# Side-chain substitutions in a minibinder against a DUF4426 protein

The target was a DUF4426 domain-containing protein from Pseudomonadota, possibly represented here by a single domain. Its modelled binding site combined a face of β-strands with adjoining loops and helical segments. The binder was a three-helix design of 64 residues.

Target sequence: MKILTNMLLFCLVFISAPSYAEIQKFGDLDVNYNVITTDTLAPQVAKTYSIERSKNRLLLTVAVSRPDERGASRAVTADVTAYAVNMIAQHRKIEMRRISEGEAIYYIGDFPFAAPDFLRFTINIAEPGSGRPHKIEFQRNFEKF

Starting binder sequence: SSEEEAEELNEALKKEAEALFEKAKKYKDANALFQFLQAVRQMPNEEEGDELFEEMMEYVAEQQ

Computed backbone of the complex, before any changes:
Amino acid sequence: MKILTNMLLFCLVFISAPSYAEIQKFGDLDVNYNVITTDTLAPQVAKTYSIERSKNRLLLTVAVSRPDERGASRAVTADVTAYAVNMIAQHRKIEMRRISEGEAIYYIGDFPFAAPDFLRFTINIAEPGSGRPHKIEFQRNFEKF
Amino acid sequence: SSEEEAEELNEALKKEAEALFEKAKKYKDANALFQFLQAVRQMPNEEEGDELFEEMMEYVAEQQ
């Protein structure tokens, strides 16, 4: 069993809070995604990607991959779009941009928000030449401290 | 205590990030590198997170 599988199982057993990233599968396509407040970013990470660190900003990160013949994950270039709907039904488009780091390709979009709120996210993923995009829907509750 | 909880979280994230980075380098595994970045991004110890991030950037630069 792969270390990543054990890590996800470990998080479910010991921490019921959000995992570091979630995985949605569409056939052999793996879509990993994560939402965090930008104040949790290490300072060098935020600087490198020109992201303002703030408790009132969210970062959506999406990575698309497919296993090669040996089971190693290979990054897939795709059209990734996203939006969020808050608890008063306001729609916010999330401007996604592509980042390439060695063998990794991922898409990031940071945007402002105000806690407390309940956000419903929609991510659409379309591979070039694909006839049908894939959709991920998920929700996050943000409590004010 | 919240300090002990942060230290425990940091040690867990650091250990996992190091394992993920080794897997990413050995197999050129895109998911492992992505998960490494997610772990590093959330490390309570900002200095250690920055150090691991810099190691990844050096690795990426050497892939030329």
């Amino acid at each position: 069993m792969k270390i990543l599988t054990n890590m996800l199982l470990f998080c479910l057993v010991f921490i019921s809070a959000p995992s570091y990233a979630e995985i949605q599968k569409f056939g052999d396509l793996d879509v990993n995604y994560n939402v965090i407040t930008t104040d949790t970013l290490a300072p060098q990470v935020a600087k490198t990607y020109s992201i303002e660190r703030s408790k009132n900003r969210l970062l959506l990160t999406v990575a698309v991959s497919r296993p090669d013949e040996r089971g190693a994950s290979r990054a897939v270039t795709a059209d990734v779009t996203a939006y969020a709907v808050n608890m008063i039904a306001q729609h916010r488009k999330i401007e996604m941009r592509r980042i390439s780091e060695g063998e990794a390709i991922y898409y990031i979009g940071d945007f402002p928000f105000a806690a407390p709120d309940f956000l419903r996210f929609t991510i659409n993923i379309a591979e070039p030449g694909s006839g049908r995009p894939h959709k991920i829907e998920f929700q996050r509750n943000f409590e004010k401290f | 205590s919240s300090e002990e909880e942060a230290e425990e979280l940091n040690e867990a994230l650091k250990k996992e990030a190091e394992a993920l980075f080794e897997k990413a380098k050995k197999y050129k595994d895109a998911n492992a590198l992505f998960q490494f970045l997610q772990a590093v991004r959330q490390m309570p110890n900002e200095e250690e997170g920055d150090e691991l991030f810099e190691e990844m950037m050096e690795y990426v630069a050497e892939q030329q």

All structures and effects described here were computed, and none rests on a binding measurement. Each step made substitutions in the running best, initially the starting binder, and was compared with it.

## Ala32Leu and Glu54Ser

Binder Ala32, in helix 2, had no stable target contact, and Glu54, in helix 3, only grazed target Gln44. Replacing both ranked worse, leaving the starting design in place. The variant could not be positioned confidently, and the sparse original contacts did not explain why.

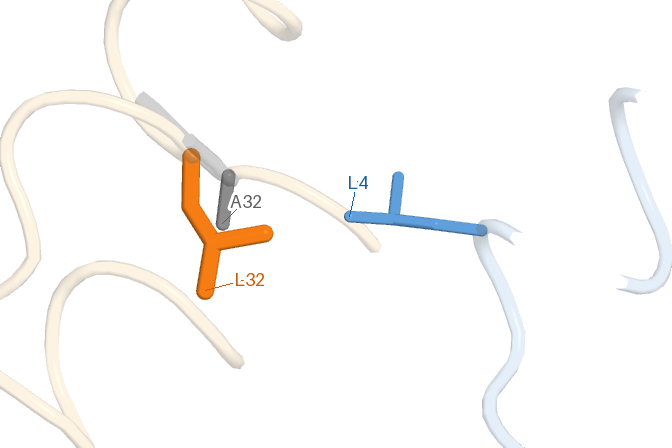
Ala32Leu overlaid on the earlier pose near target Leu4, with the old side chain gray, the new one orange and target residues blue. Dashes in these pictures mark polar contacts in a single prediction; the description keeps to bonds found in a majority of the models.

## Glu46Asp and Asp50Glu

In binder helix 3, Glu46 lay against target Pro43 and formed a salt bridge with Arg53, while Asp50 hydrogen-bonded to the backbone of target Gln44. The exchange was superior by the score and became the running best. The salt bridge disappeared, but the backbone bond survived and both new residues reached target Ala42. With charge unchanged, the redistributed side-chain lengths may have fitted this surface better.

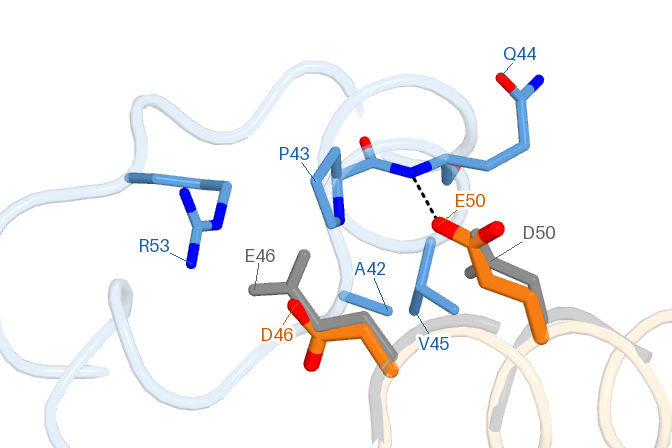
Glu46Asp and Asp50Glu beside target Ala42, Pro43, Gln44 and Arg53.

## Arg41Phe

Binder Arg41, in helix 2, rested on target Leu41 and hydrogen-bonded to Thr61. Phenylalanine here was predicted to improve binding greatly and was carried forward. Its ring nestled among target Ile36, Leu41, Val45, Tyr49, Leu59 and Thr61, while binder Gln38 took up hydrogen bonds to target Asn34 and Thr61. This largely nonpolar pocket probably favored a hydrophobic group over a charge, which is costly to remove from water.

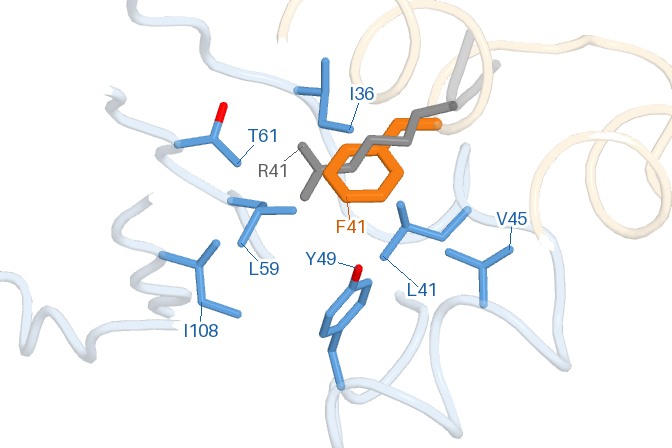
Arg41Phe among target Ile36, Leu41, Val45, Tyr49, Leu59 and Thr61.

## Leu20Ile and Phe34Pro

Leu20, in binder helix 1, touched target Tyr20; Phe34, in helix 2, covered target Ala21, Asn32, Thr61, Val62, Ala63 and Tyr106. The double substitution ranked far worse and was discarded. No reliable pose emerged. Proline was the likelier cause, since it removes the aromatic surface and interrupts helical hydrogen bonding, although it was not tested alone.

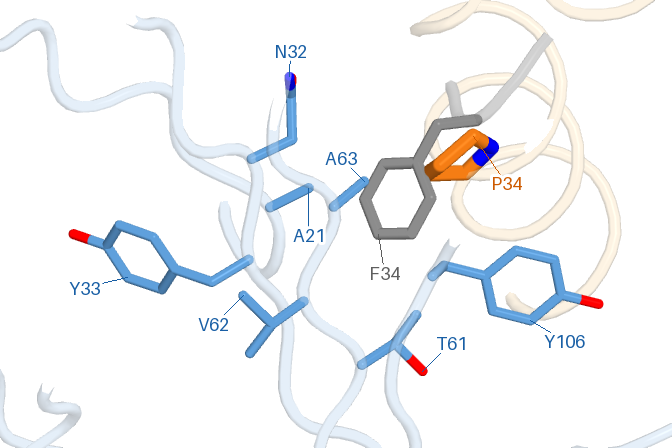
Phe34Pro with target Ala21, Asn32, Thr61, Ala63 and Tyr106.

## Gln35Arg and Phe41Leu

Binder Gln35, in helix 2, hydrogen-bonded to target Asn32 and the backbone of Tyr20 and Ala21, while Phe41 occupied the nonpolar pocket. The variant ranked about level and was not adopted. Arg35 scarcely reached target Asn32, and Leu41 retained packing with target Ile36 and Leu41. A sizeable aliphatic side chain therefore seemed adequate in the pocket, at least in this pairing.

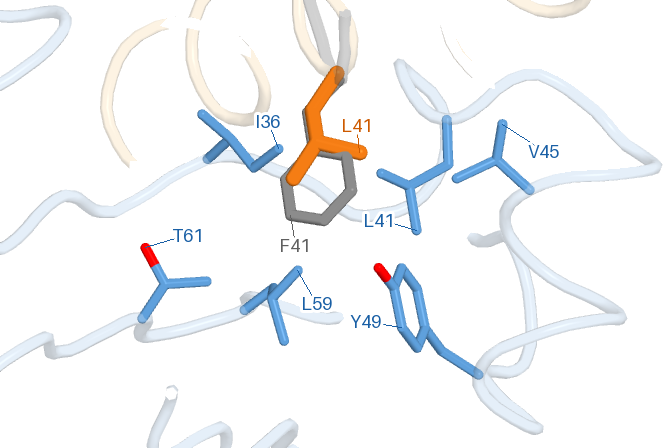
Phe41Leu beside target Ile36, Leu41, Val45 and Tyr49.

## Phe41Gly and Phe53Leu

This step altered the pocket residue Phe41 together with Phe53, which lay in binder helix 3 against target Val45, Thr48 and Tyr49. Predicted binding was severely impaired, and the running best stood. The complex had no dependable pose. Glycine would empty the pocket and loosen the helix, though the smaller residue at 53 may also have contributed.

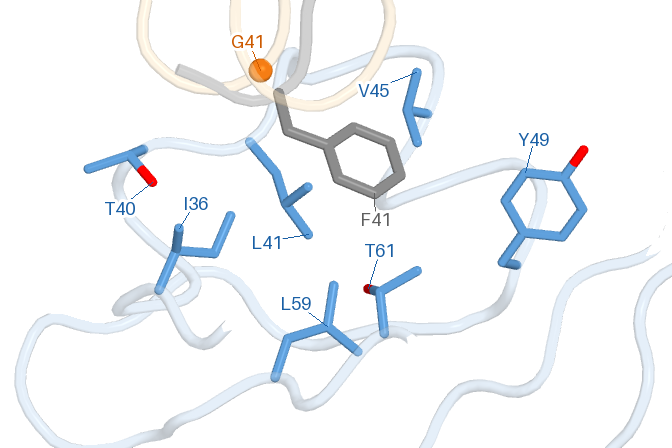
Phe41Gly with target Ile36, Thr40, Leu41, Val45, Tyr49 and Leu59.

## Phe34Tyr and Phe53Glu

Binder Phe34 lay across the target strands, and Phe53 against the target helix bearing Tyr49. Substituting both was far inferior by the score, so neither change was kept. Tyr34 hydrogen-bonded to the backbone of target Asn34 and Thr61 but lost Tyr106, and Glu53 retained only target Val45. Burying a hydroxyl, or placing a charge on a hydrophobic patch, could each have outweighed the new bonds.

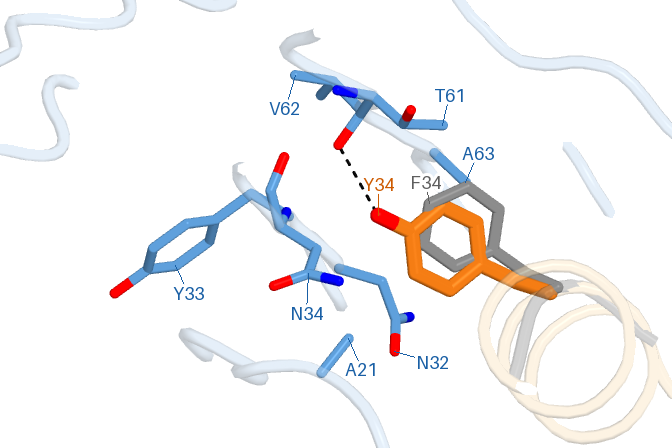
Phe34Tyr with target Asn32, Tyr33, Asn34, Thr61 and Ala63.

## Lys28Gln and Leu37Ala

Lys28, in a binder loop, brushed target Ser73, Arg74 and Glu103, and Leu37, in helix 2, leaned on target Tyr106. The pair ranked worse and was dropped. Gln28 remained peripheral, Ala37 hardly reached the tyrosine, and binder Asp29 lost its hold on target Ser73. Reduced hydrophobic packing or a disturbed loop might account for the decline.

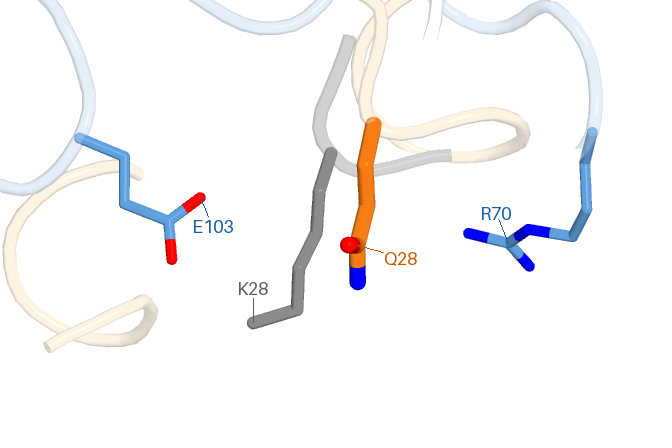
Lys28Gln near target Arg70 and Glu103.

## Phe41Ser

Binder Phe41, surrounded by target Ile36, Leu41, Val45, Tyr49 and Leu59, was now replaced alone. Serine ranked far worse, and phenylalanine stayed. Of the pocket residues, Ser41 touched only target Val45, and a new backbone bond to target Ala42 did not compensate. Read alongside the arginine, leucine and glycine variants, this suggested a need for nonpolar bulk.

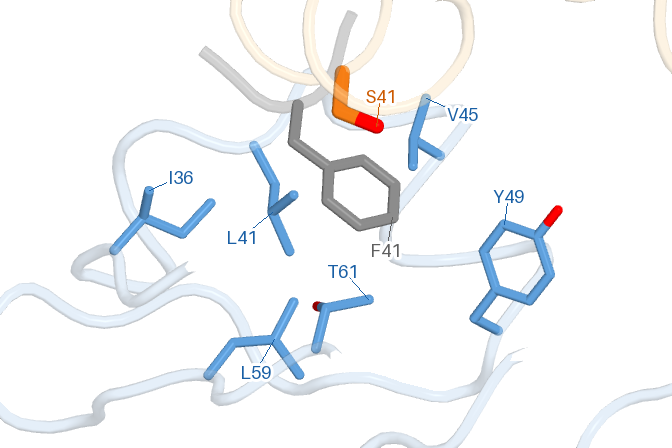
Phe41Ser among target Ile36, Leu41, Val45, Tyr49 and Leu59.

## Gln35Asp and Gly49Ala

Binder Gln35 bonded to target Tyr20, Ala21 and Asn32, whereas Gly49, in helix 3, had no persistent target contact. Together the substitutions were predicted to improve binding, giving a new running best. Asp35 only skimmed target Ala21 and Asn32, Ala49 lightly met target Ala42, and binder Gln42 gained a bond to the backbone of target Ser19. These contacts offered little explanation. Alanine may have stabilized the helix, but neither substitution was isolated.

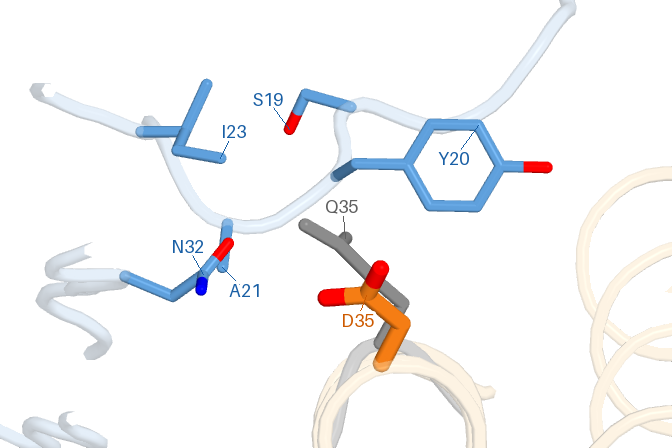
Gln35Asp near target Ser19, Tyr20, Ala21 and Asn32.

## Glu16Gly and Leu20Tyr

In binder helix 1, Glu16 packed against and hydrogen-bonded to target Tyr20, while Leu20 no longer held a steady contact. The score was essentially unchanged, as was the running best. Gly16 largely released target Tyr20, but the binder's new Tyr20 packed against it and bonded to the backbone of target Pro18, perhaps offsetting the loss.

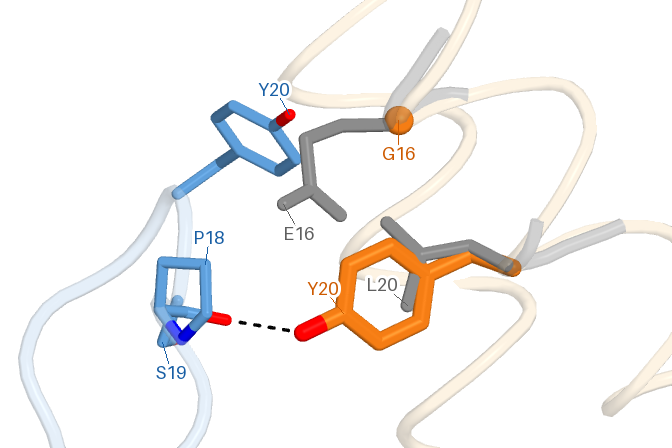
Glu16Gly and Leu20Tyr beside target Pro18, Ser19 and Tyr20.

## Glu16Asp and Lys28Glu

Binder Glu16 engaged target Tyr20, and Lys28 touched target Glu103 while bonding through its backbone to target Arg74. This variant ranked neither better nor worse and was set aside. Asp16 preserved the tyrosine bond. Glu28 formed a salt bridge with target Arg74 but also approached the like-charged Glu103, so attraction and repulsion may have cancelled.

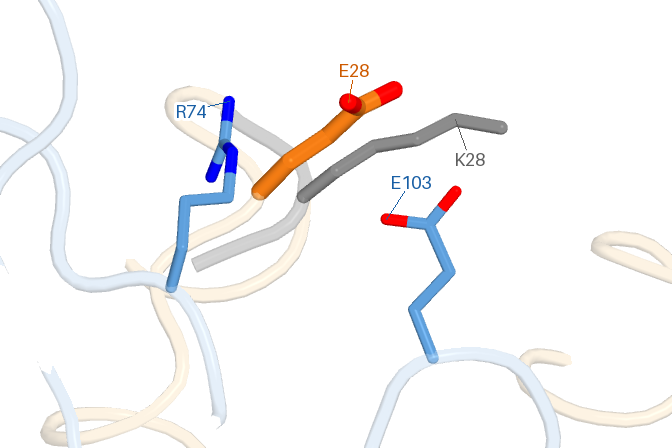
Lys28Glu with target Arg74 and Glu103.

## Ala24Gln and Gln38Glu

Ala24, in binder helix 1, lacked a regular target contact; Gln38, in helix 2, hydrogen-bonded to target Asn34 and Thr61. The variant proved greatly inferior by the score and was rejected. Its placement was uncertain. Glutamate would remove the amide's hydrogen-bond donor and introduce charge at the interface, although the larger Gln24 could also have disturbed the binder's fold.

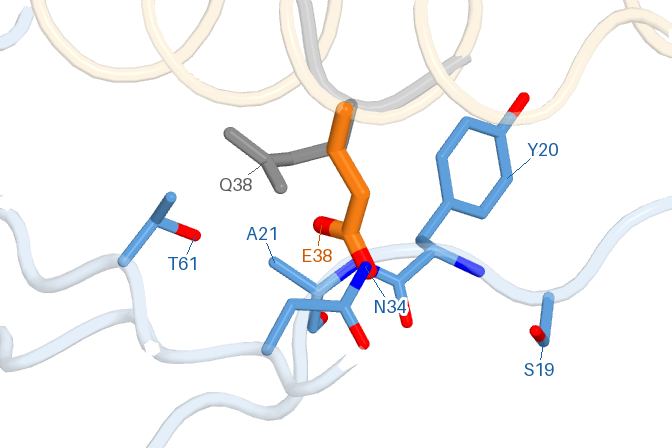
Gln38Glu overlaid on the earlier pose near target Tyr20, Ala21, Asn34 and Thr61.

## Leu13Ile

By this stage Leu13, in binder helix 1, made no consistent target contact. Isoleucine left predicted binding about the same and was not retained. It reached target Tyr20, while binder Gln42 lost its bond to target Ser19, consistent with a tolerant edge of the interface.

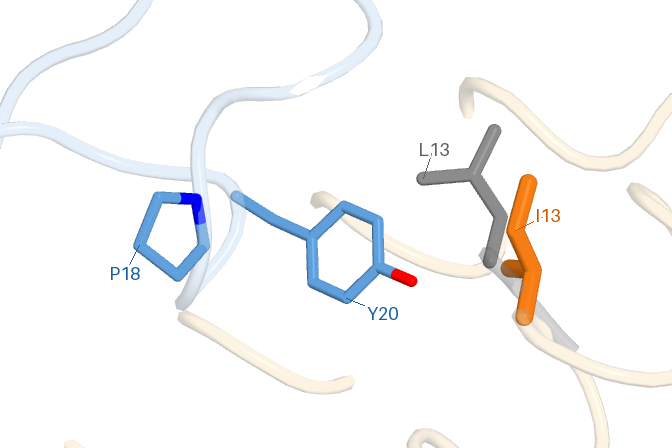
Leu13Ile near target Pro18 and Tyr20.

## Met43Ile

Met43, in the binder loop after helix 2, made only glancing contact with target Thr40. The substitution ranked worse, so methionine remained. Ile43 was equally marginal, but the pose shifted, separating binder Asp29 from target Ser73 and binder Leu33 from target Ala104. The β-branched side chain may have acted indirectly by reshaping the loop.

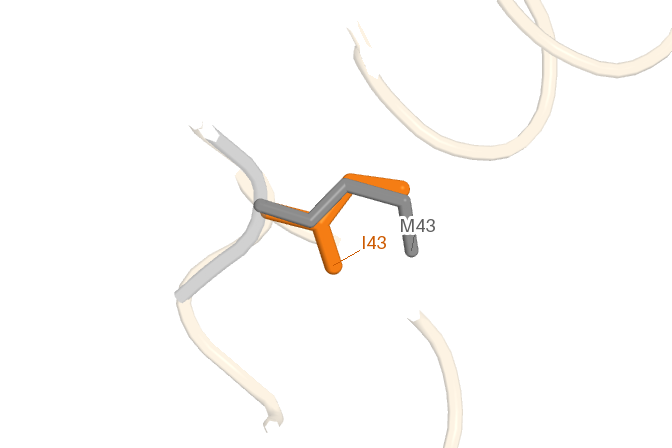
Met43Ile, with no target residue close enough to be drawn.

## Ala12Lys and Glu16Gln

In binder helix 1, Ala12 grazed target Ser16 and Glu16 bonded to target Tyr20. Changing both made no appreciable difference to the ranking, and the running best was kept. Lys12 found no stable partner, and Gln16 rested on target Pro18 instead, suggesting that the tyrosine bond was dispensable.

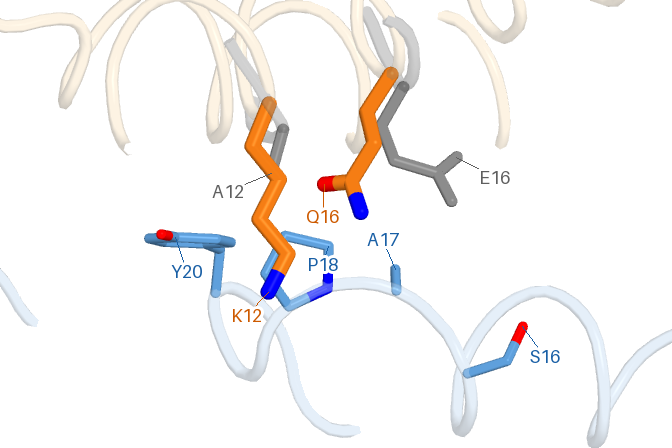
Ala12Lys and Glu16Gln near target Ser16, Ala17, Pro18 and Tyr20.

## The resulting design and the target's preferences

The best design carried Gln35Asp, Arg41Phe, Glu46Asp, Gly49Ala and Asp50Glu. It ranked far better than the start, and its interface was predicted with confidence.

Final binder sequence: SSEEEAEELNEALKKEAEALFEKAKKYKDANALFDFLQAVFQMPNDEEAEELFEEMMEYVAEQQ

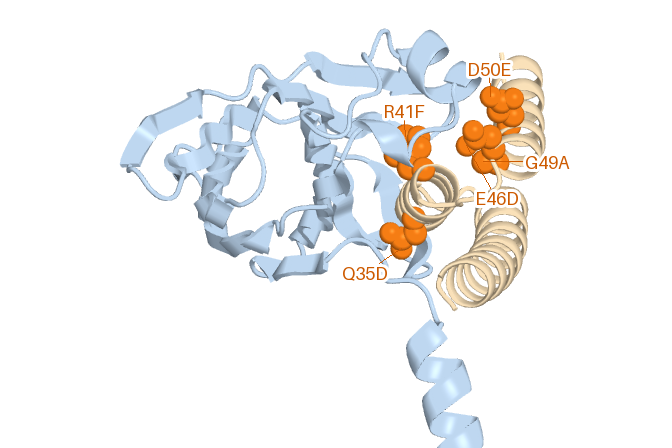
The final complex, with the target pale blue, the binder pale orange and side chains differing from the start as orange spheres.

The predictions most clearly favored a large hydrophobic residue at binder position 41, facing target Ile36, Leu41, Val45, Tyr49 and Leu59. Phenylalanine served well, and leucine appeared tolerable. Paired substitutions gave less direct support for binder Phe34 on the strands, Leu37 against target Tyr106, Phe53 against the target helix, and a neutral amide at 38 bonding to target Asn34 and Thr61.

Around this core, the models favored binder Asp46 with Glu50 along target Ala42 to Gln44, and Asp35 together with Ala49. Binder residues 29 to 31 bonded to target Ser73 but were never varied, while positions 12, 13 and 16 accepted the changes tried.

The predictions argued against small or charged residues at 41 and isoleucine at 43. Less conclusively, they disfavored proline or tyrosine at 34, alanine at 37, and glutamate at 38 or 53.